The target was a TetR family transcriptional regulator C-terminal domain-containing protein from Streptomyces, and the sequence used may represent a single domain. Its binding site was largely helical, combining aromatic and aliphatic side chains with several arginines and glutamates.

Target sequence: MQADDPVEAIDAFFALWRDRLVESGFRSGCPIVAVAVETNDEAPQLARSAATVFARWQEALAALFVRHGLPEERGKRLSAFIIAAVEGAVIMCRAEQSTAPLEATATEIHDLLAYTLRDRPGTGHPPQL

The starting design was a helical minibinder of 67 residues: GDEEIKESLKKNKDSPAGQYLLDNLIPSFIFMVISGRADKKDAEEMKKFLEDAGYDEEADELIEELS

A model of the two together, with the target as the first chain:
């Protein structure tokens, strides 16, 4: 299941989220945890755990982009953007009871990555910052 | 690290907080496999990790998704 192409990897990831939303009846990715954390004696440990999972996800994305020629800082920002977009899209999917927000997000990110990464290597285009 | 995440999952079993953590943990791990940062040995370790945390069904689903 490994994809060497970052665009293919991201497409597969969006497909994964789509499948999970449909299978759960649009209950996956519930943002209610912020309220639960505030009322739970385990709140600091839960918050650290969530932050750790989130950071690992961002690191994997950034490493993928850097391996394919993006400067480190650009890779970090793009990774943060993609994760924020997925999380926001999931919230919208739950509200709308539809995969349409996630599919729209996936399309825009696919196009962004295809453009951003198309000059790696041997394309003749200047490197991006 | 891992032990703290496992403890959080155990303590929050069957709650919205635990479900949210799990909903981010599993897809993030699958992405690591897709992107080449994790392999099938790591997947077996994640399966055991989830089982230890009390999420046997989710552990089985993870392996199915990766097959």
């Amino acid at each position: 299941m490994q994809a060497d192409d970052p665009v293919e990897a991201i497409d597969a990831f969006f497909a994964l989220w789509r499948d999970r939303l449909v299978e759960s009846g649009f209950r996956s990715g519930c943002p209610i945890v912020a309220v639960a954390v505030e009322t739970n004696d385990e709140a600091p440990q839960l918050a650290r755990s969530a932050a750790t999972v989130f950071a690992r996800w961002q690191e994997a994305l950034a490493a993928l982009f850097v391996r394919h020629g993006l400067p480190e800082e650009r890779g970090k920002r793009l990774s943060a953007f993609i994760i924020a977009a997925v999380e926001g899209a999931v919230i919208m999917c739950r509200a709308e009871q539809s995969t349409a927000p996630l599919e729209a997000t996936a399309t825009e990110i696919h196009d962004l990555l295809a453009y951003t990464l198309r000059d790696r290597p041997g394309t003749g285009h200047p490197p991006q910052l | 690290g891992d032990e703290e995440i496992k403890e959080s999952l155990k303590k929050n079993k069957d709650s919205p907080a635990g479900q949210y953590l799990l909903d981010n943990l599993i897809p993030s791990f699958i992405f690591m496999v897709i992107s080449g940062r994790a392999d099938k040995k790591d997947a077996e370790e994640m399966k055991k990790f989830l089982e230890d945390a009390g999420y046997d069904e989710e552990a089985d689903e993870l392996i199915e998704e990766l097959s």

All structures and effects on binding were computed rather than measured, and may be mistaken. Each mutant was compared with the parent sequence, meaning the best design at that point, and every mutation was made in the binder.

Valine in place of Ile30, in helix 2, left predicted affinity essentially unchanged. Both side chains rested against target Leu16, suggesting that the shorter one sufficed in this background. Isoleucine was retained.

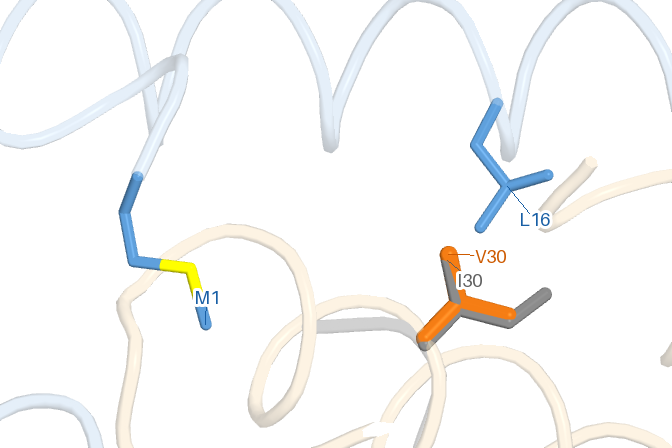
Valine in place of Ile30 near target Met1 and Leu16, with the old side chain gray, the new one orange and target residues blue. Here and below, any dashes link polar atoms that lie close in one sampled model; a bond that most other predictions lack is treated as absent in the text.

With glutamate in place of Phe49, in helix 3, computed binding went down sharply. The phenylalanine had made no consistent contact with the target, yet the mutant could not be placed reliably in a complex and was discarded. A charge replacing an aromatic ring may have disrupted the binder's own core.

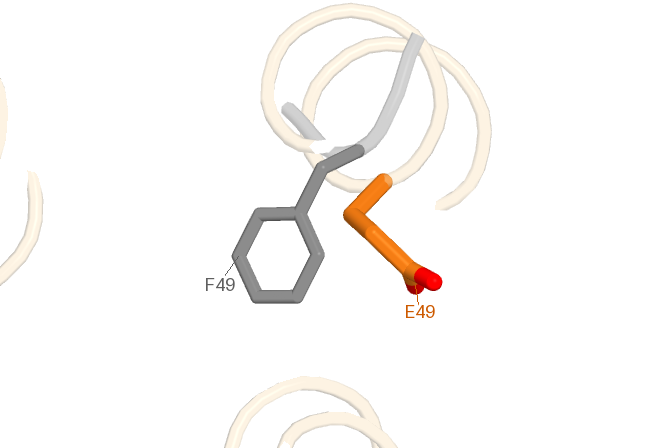
Glutamate in place of Phe49, with no target residue near enough to be shown.

Asparagine in place of Pro27, in helix 2, was computed to be favorable. Proline had lain against target Phe13, Trp17 and Arg20; asparagine kept the two aromatic contacts, and binder Met32 now reached target Arg56. Restoring the backbone NH that proline lacks may have steadied the helix without crowding the aromatic rings. The mutation was carried forward.

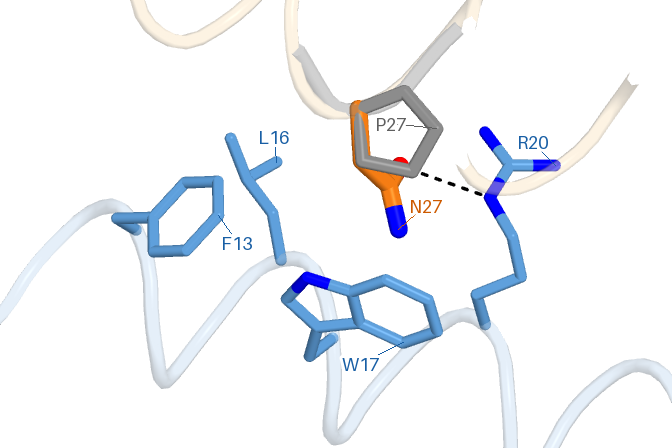
Asparagine in place of Pro27, with target Phe13, Leu16, Trp17 and Arg20.

Arginine in place of Ile34, late in helix 2, gave higher predicted affinity and entered the parent sequence. Isoleucine had touched target Met1, Ala9 and Ala12 and shared a backbone hydrogen bond with Ala3, whereas arginine only grazed target Gln2, Ala3, Ala12 and Leu16. These sparser contacts did not explain the gain, although new ones elsewhere may have contributed, including binder Asn12 with target Leu46 and binder Asp23 with target Trp17.

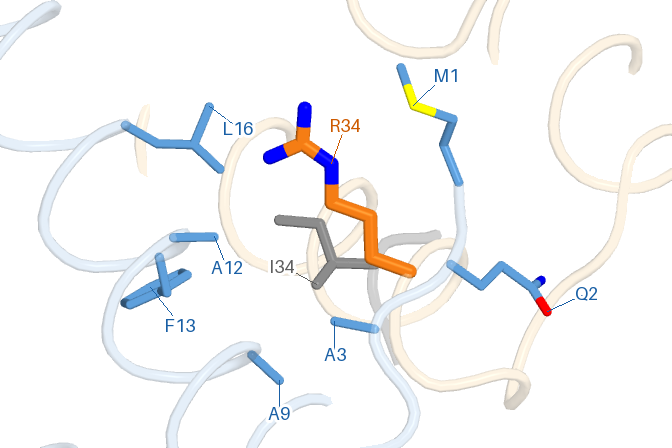
Arginine in place of Ile34, with target residues including Met1, Gln2, Ala3, Ala12 and Leu16.

Isoleucine in place of Met46, in helix 3, was predicted to be very harmful and was not kept. Neither residue engaged the target steadily, though binder Glu65 lost its contact with target Leu16. The β-branched side chain may have fitted poorly between the binder's helices, disturbing the interface indirectly.

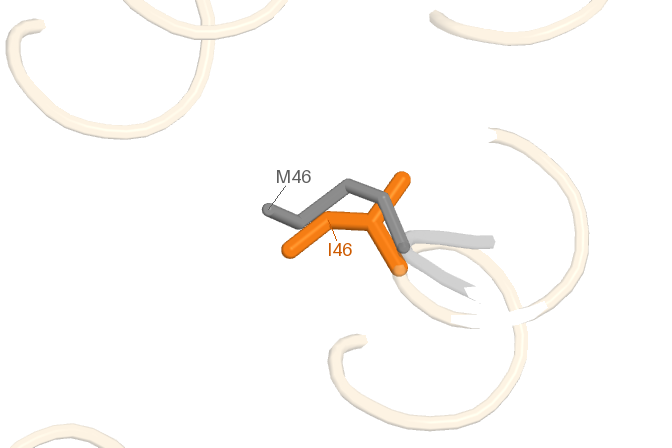
Isoleucine in place of Met46, with no target residue within drawing range.

Valine in place of Ile30 was then tried in the parent sequence carrying Asn27 and Arg34, and predicted affinity was much lower. Valine still met target Leu16, but binder Phe31 lost contact with target Trp57. The contrast with the earlier valine mutant suggested that the value of a single methyl group depended on the surrounding sequence. Ile30 stayed.

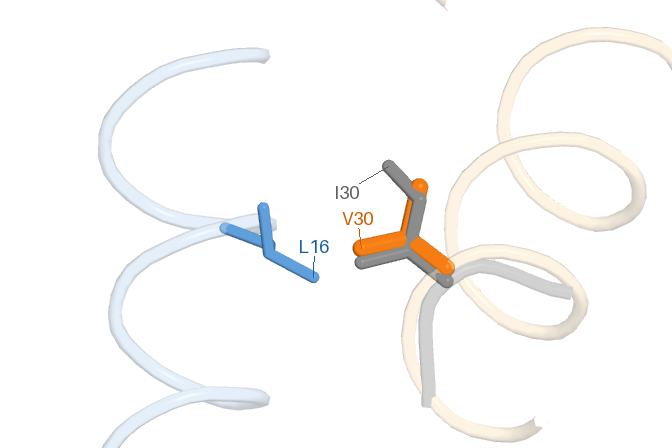
Valine in place of Ile30, beside target Leu16.

Tyrosine in place of Lys11, in helix 1, made little difference to computed binding. Lysine had formed a salt bridge with target Glu42, while tyrosine found no lasting partner on the target. The ion pair apparently contributed little, as is common where water competes for the charges. The parent sequence was unchanged.

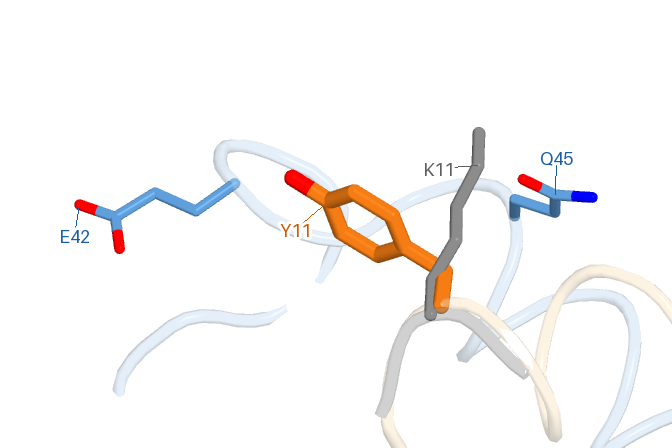
Tyrosine in place of Lys11, with target Glu42 and Gln45.

The next mutant combined aspartate in place of Gly1, histidine in place of Asn27 and alanine in place of Gly36, and was computed to be strongly unfavorable. In the binder's loops, Asp1 only brushed target Thr52 and Arg56, and Ala36 lost the glycine's faint contact with target Gln2. His27 gained a hydrogen bond to target Trp17, but the salt bridge from binder Arg37 to target Glu59 disappeared, as did contacts made by binder Met32 and Glu65. No single mutation could be blamed, and all were dropped.

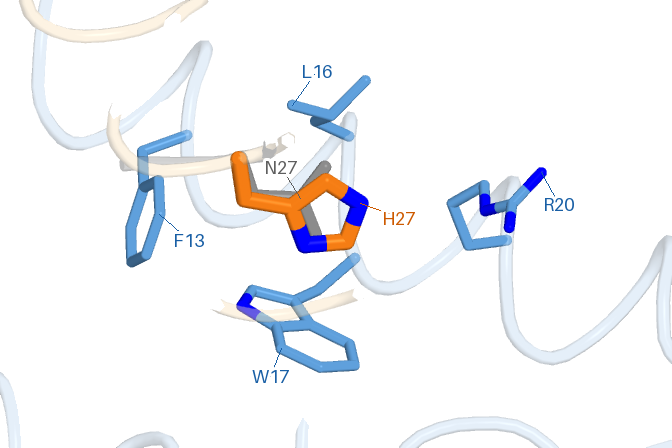
Histidine in place of Asn27, with target Phe13, Leu16, Trp17 and Arg20.

Serine in place of Lys11 was predicted to be harmless but offered no gain, and was not adopted. The short, neutral side chain scarcely reached target Glu42, again suggesting that the salt bridge was dispensable.

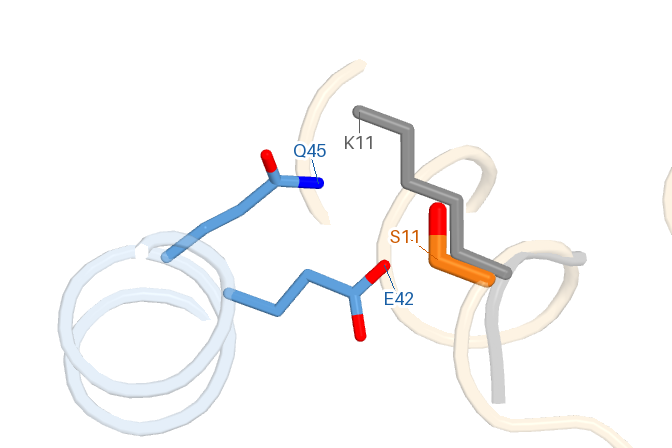
Serine in place of Lys11, with target Glu42 and Gln45.

With phenylalanine in place of Ser28, lysine in place of Ile30 and aspartate in place of Glu65, computed binding went down. In helix 2, Phe28 added target Arg56 to the serine's contact with Trp57, and Lys30 still lay against target Leu16. In helix 4, the shorter Asp65 no longer reached that leucine. Binder Leu25 and Asn27 also parted from target Val53 and Phe13, respectively. Added bulk may have displaced helix 2, but the individual effects could not be separated. None of the mutations was retained.

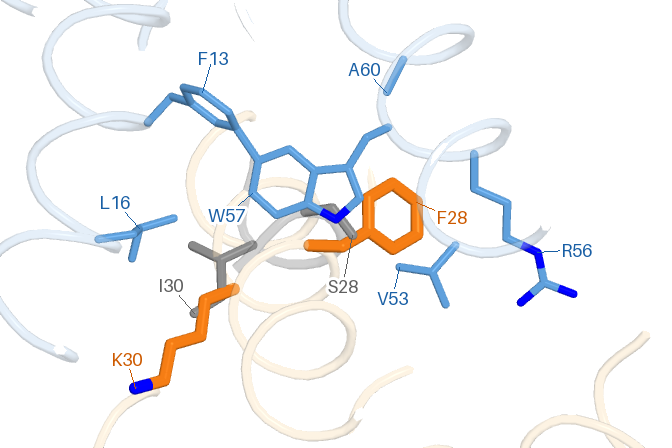
Phenylalanine in place of Ser28 and lysine in place of Ile30, with target residues including Leu16, Arg56 and Trp57.

Alanine in place of Lys11, aspartate in place of Asn24 and threonine in place of Ser35 together gave higher predicted affinity. Ala11 touched target Glu42 without the salt bridge, and Thr35, at the end of helix 2, preserved a backbone hydrogen bond to target Arg67. Asp24, midway along that helix, kept contact with target Trp17 but not Phe54, and sat near target Glu87, a potentially repulsive pairing. A new salt bridge between binder Asp23 and target Arg94 may have outweighed that cost. All three mutations were carried forward, though none could be credited alone.

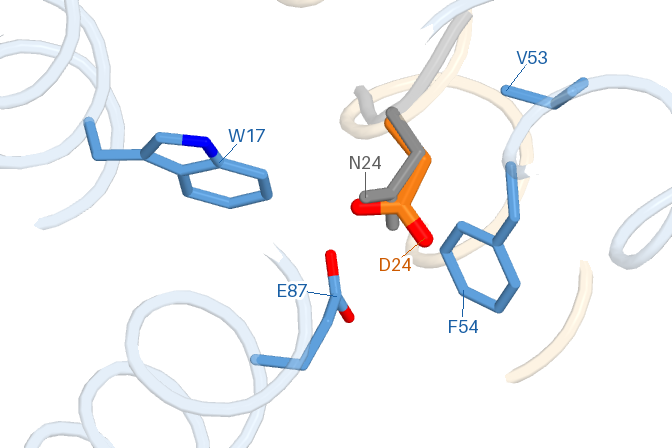
Aspartate in place of Asn24, with target Trp17, Val53, Phe54 and Glu87.

Isoleucine in place of Asp24 was computed to be unfavorable. It removed the charge near target Glu87 and extended the packing from Trp17 to target Ala50, Val53 and Phe54. However, binder Asp23 lost its salt bridge to target Arg94, and binder Asn27 left target Phe13. The extra nonpolar contact seemed to come at the expense of neighboring interactions, and aspartate was kept.

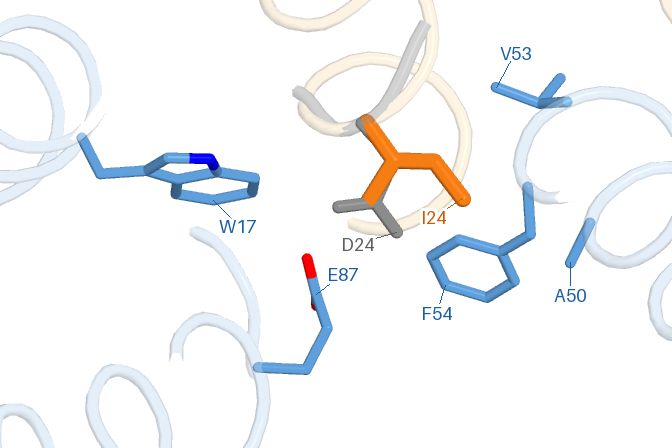
Isoleucine in place of Asp24, with target Trp17, Ala50, Val53, Phe54 and Glu87.

For proline in place of Arg34, predicted affinity was far lower. In the parent sequence at this stage, Arg34 shared a backbone hydrogen bond with target Ala3; the mutant had no dependable bound arrangement and was rejected. Proline probably distorted the end of helix 2 that presented this backbone to the target.

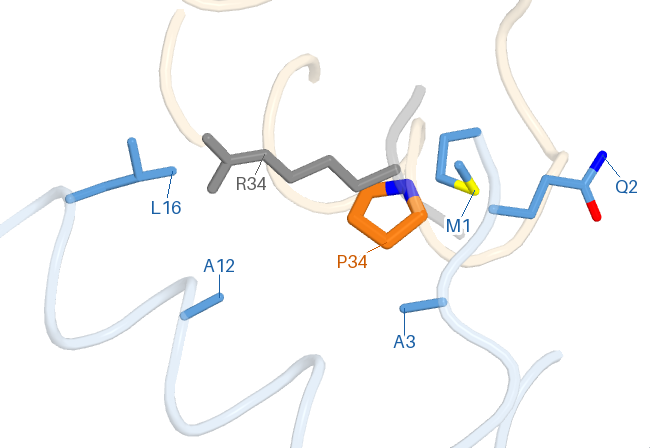
Proline in place of Arg34, overlaid on the parent's pose, with target Met1, Gln2, Ala3, Ala12 and Leu16.

Tyrosine in place of Thr35 was predicted to be harmful. The backbone hydrogen bond to target Arg67 survived, and the ring reached target Ala3, Ala9 and Ala12. Meanwhile, binder Arg34 lost its hydrogen bond to Ala3, and binder Arg37 and Glu65 separated from target Ala60 and Leu16. The ring may have been too large for a space that accepted serine or threonine, and Thr35 remained.

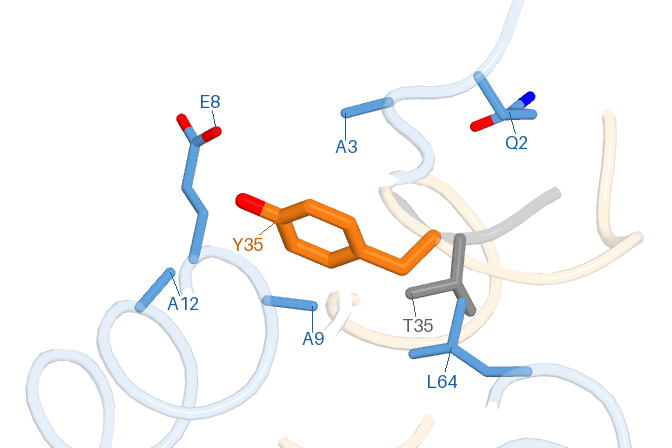
Tyrosine in place of Thr35, with target residues including Ala3, Ala9, Ala12 and Leu64.

With methionine in place of Leu25, in helix 2, computed binding went down steeply. Both residues contacted target Val53, although the backbone hydrogen bond between binder Arg34 and target Ala3 was lost. The local contacts did not account for so large an effect; leucine's branched shape may have supported the helix better. The mutant was set aside.

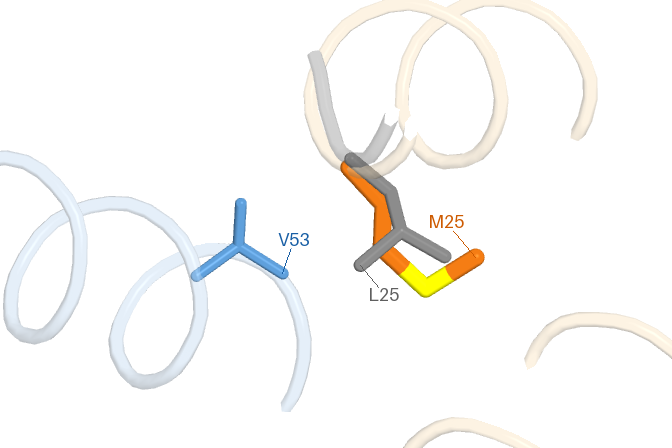
Methionine in place of Leu25, beside target Val53.

Glutamine in place of Tyr20, early in helix 2, was predicted to be helpful and was carried forward. Tyrosine had leaned against target Arg94 and hydrogen-bonded to the backbone of target Ser28. Glutamine instead formed a hydrogen bond directly with Arg94, and its flexible amide was plausibly a better partner for the guanidinium group.

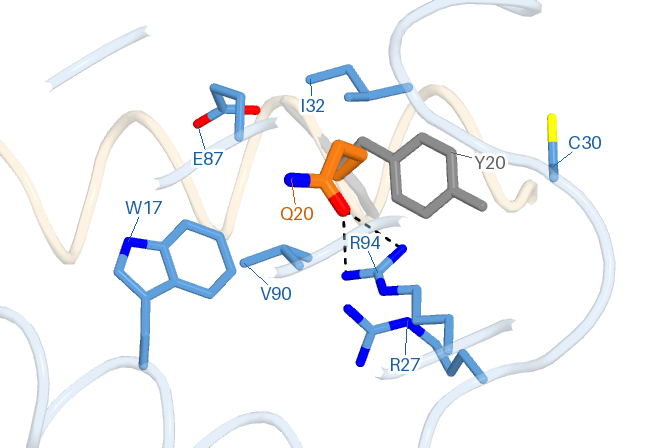
Glutamine in place of Tyr20, with target residues including Arg27, Cys30, Glu87 and Arg94.

A mutant with glutamine in place of Glu4, arginine in place of Asn27 and threonine in place of Ile30 had much lower predicted affinity and was not kept. No reliable complex was obtained, so only the former contacts offered clues. Glu4, in helix 1, had formed a salt bridge with target Arg48, Asn27 had fitted against target Phe13 and Trp17, and Ile30 had covered target Leu16. Losing the ion pair, adding a bulky cation to an arginine-rich site and making a nonpolar contact more polar could each have contributed.

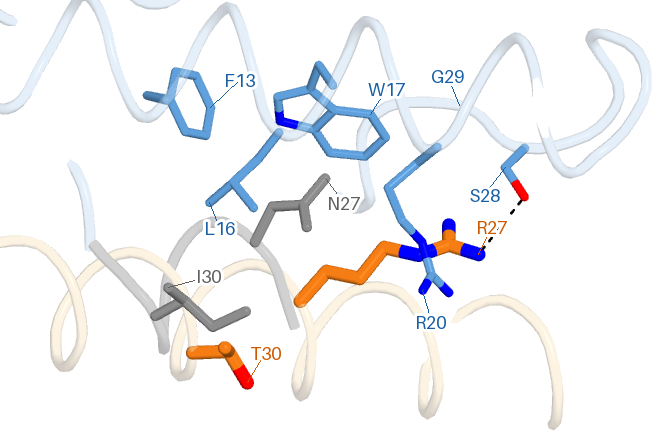
Arginine in place of Asn27 and threonine in place of Ile30, with target residues including Phe13, Leu16, Trp17 and Arg20.

The best design overall differed from the start by Ala11, Gln20, Asp24, Asn27, Arg34 and Thr35. Its predicted affinity was far higher than that of the starting design, and its interface was modeled with confidence.

Final sequence: GDEEIKESLKANKDSPAGQQLLDDLINSFIFMVRTGRADKKDAEEMKKFLEDAGYDEEADELIEELS

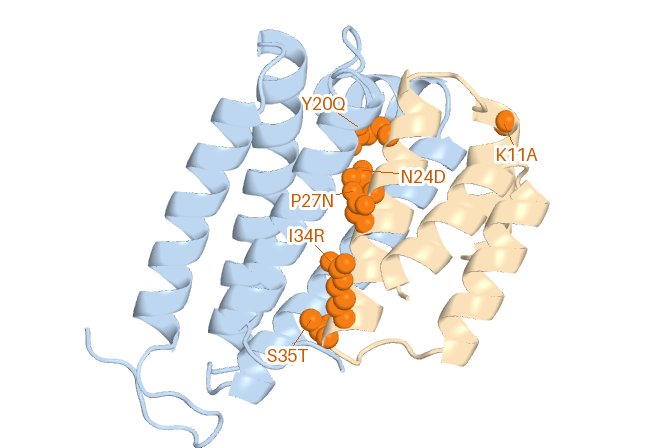
The final complex, with the target pale blue, the binder pale orange and the side chains that differ from the start as orange spheres.

Taken together, the predictions favored a binder whose second helix laid nonpolar side chains along the target's hydrophobic surface. Binder Leu21 met target Leu46 and Ala50, Leu25 met Val53, Ile30 met Leu16, and Phe31 sat among target Ala9, Phe13, Ala60, Leu61 and Leu64. Leu21 and Phe31 were never varied, but shape appeared to matter at positions 25 and 30, where even conservative mutations could be very costly. Asparagine was preferred to proline at position 27, and arginine to isoleucine or proline at 34.

Around this core, the predictions favored polar and acidic partners for the target's arginines: glutamine at binder position 20 for Arg94, and aspartate rather than isoleucine at 24, next to an Asp23 that paired with target Arg20, Arg27 and Arg94. Binder Asp2, Glu4 and Glu61 formed further salt bridges, none tested in isolation, whereas position 11 did not need its charge. The predictions argued against proline at 27 or 34, a bulky ring at 35, and the mutations tried at binder Met46 and Phe49, which seemed to support the interface from behind. Added contacts at one position were no advantage when neighboring residues lost their salt bridges or backbone hydrogen bonds.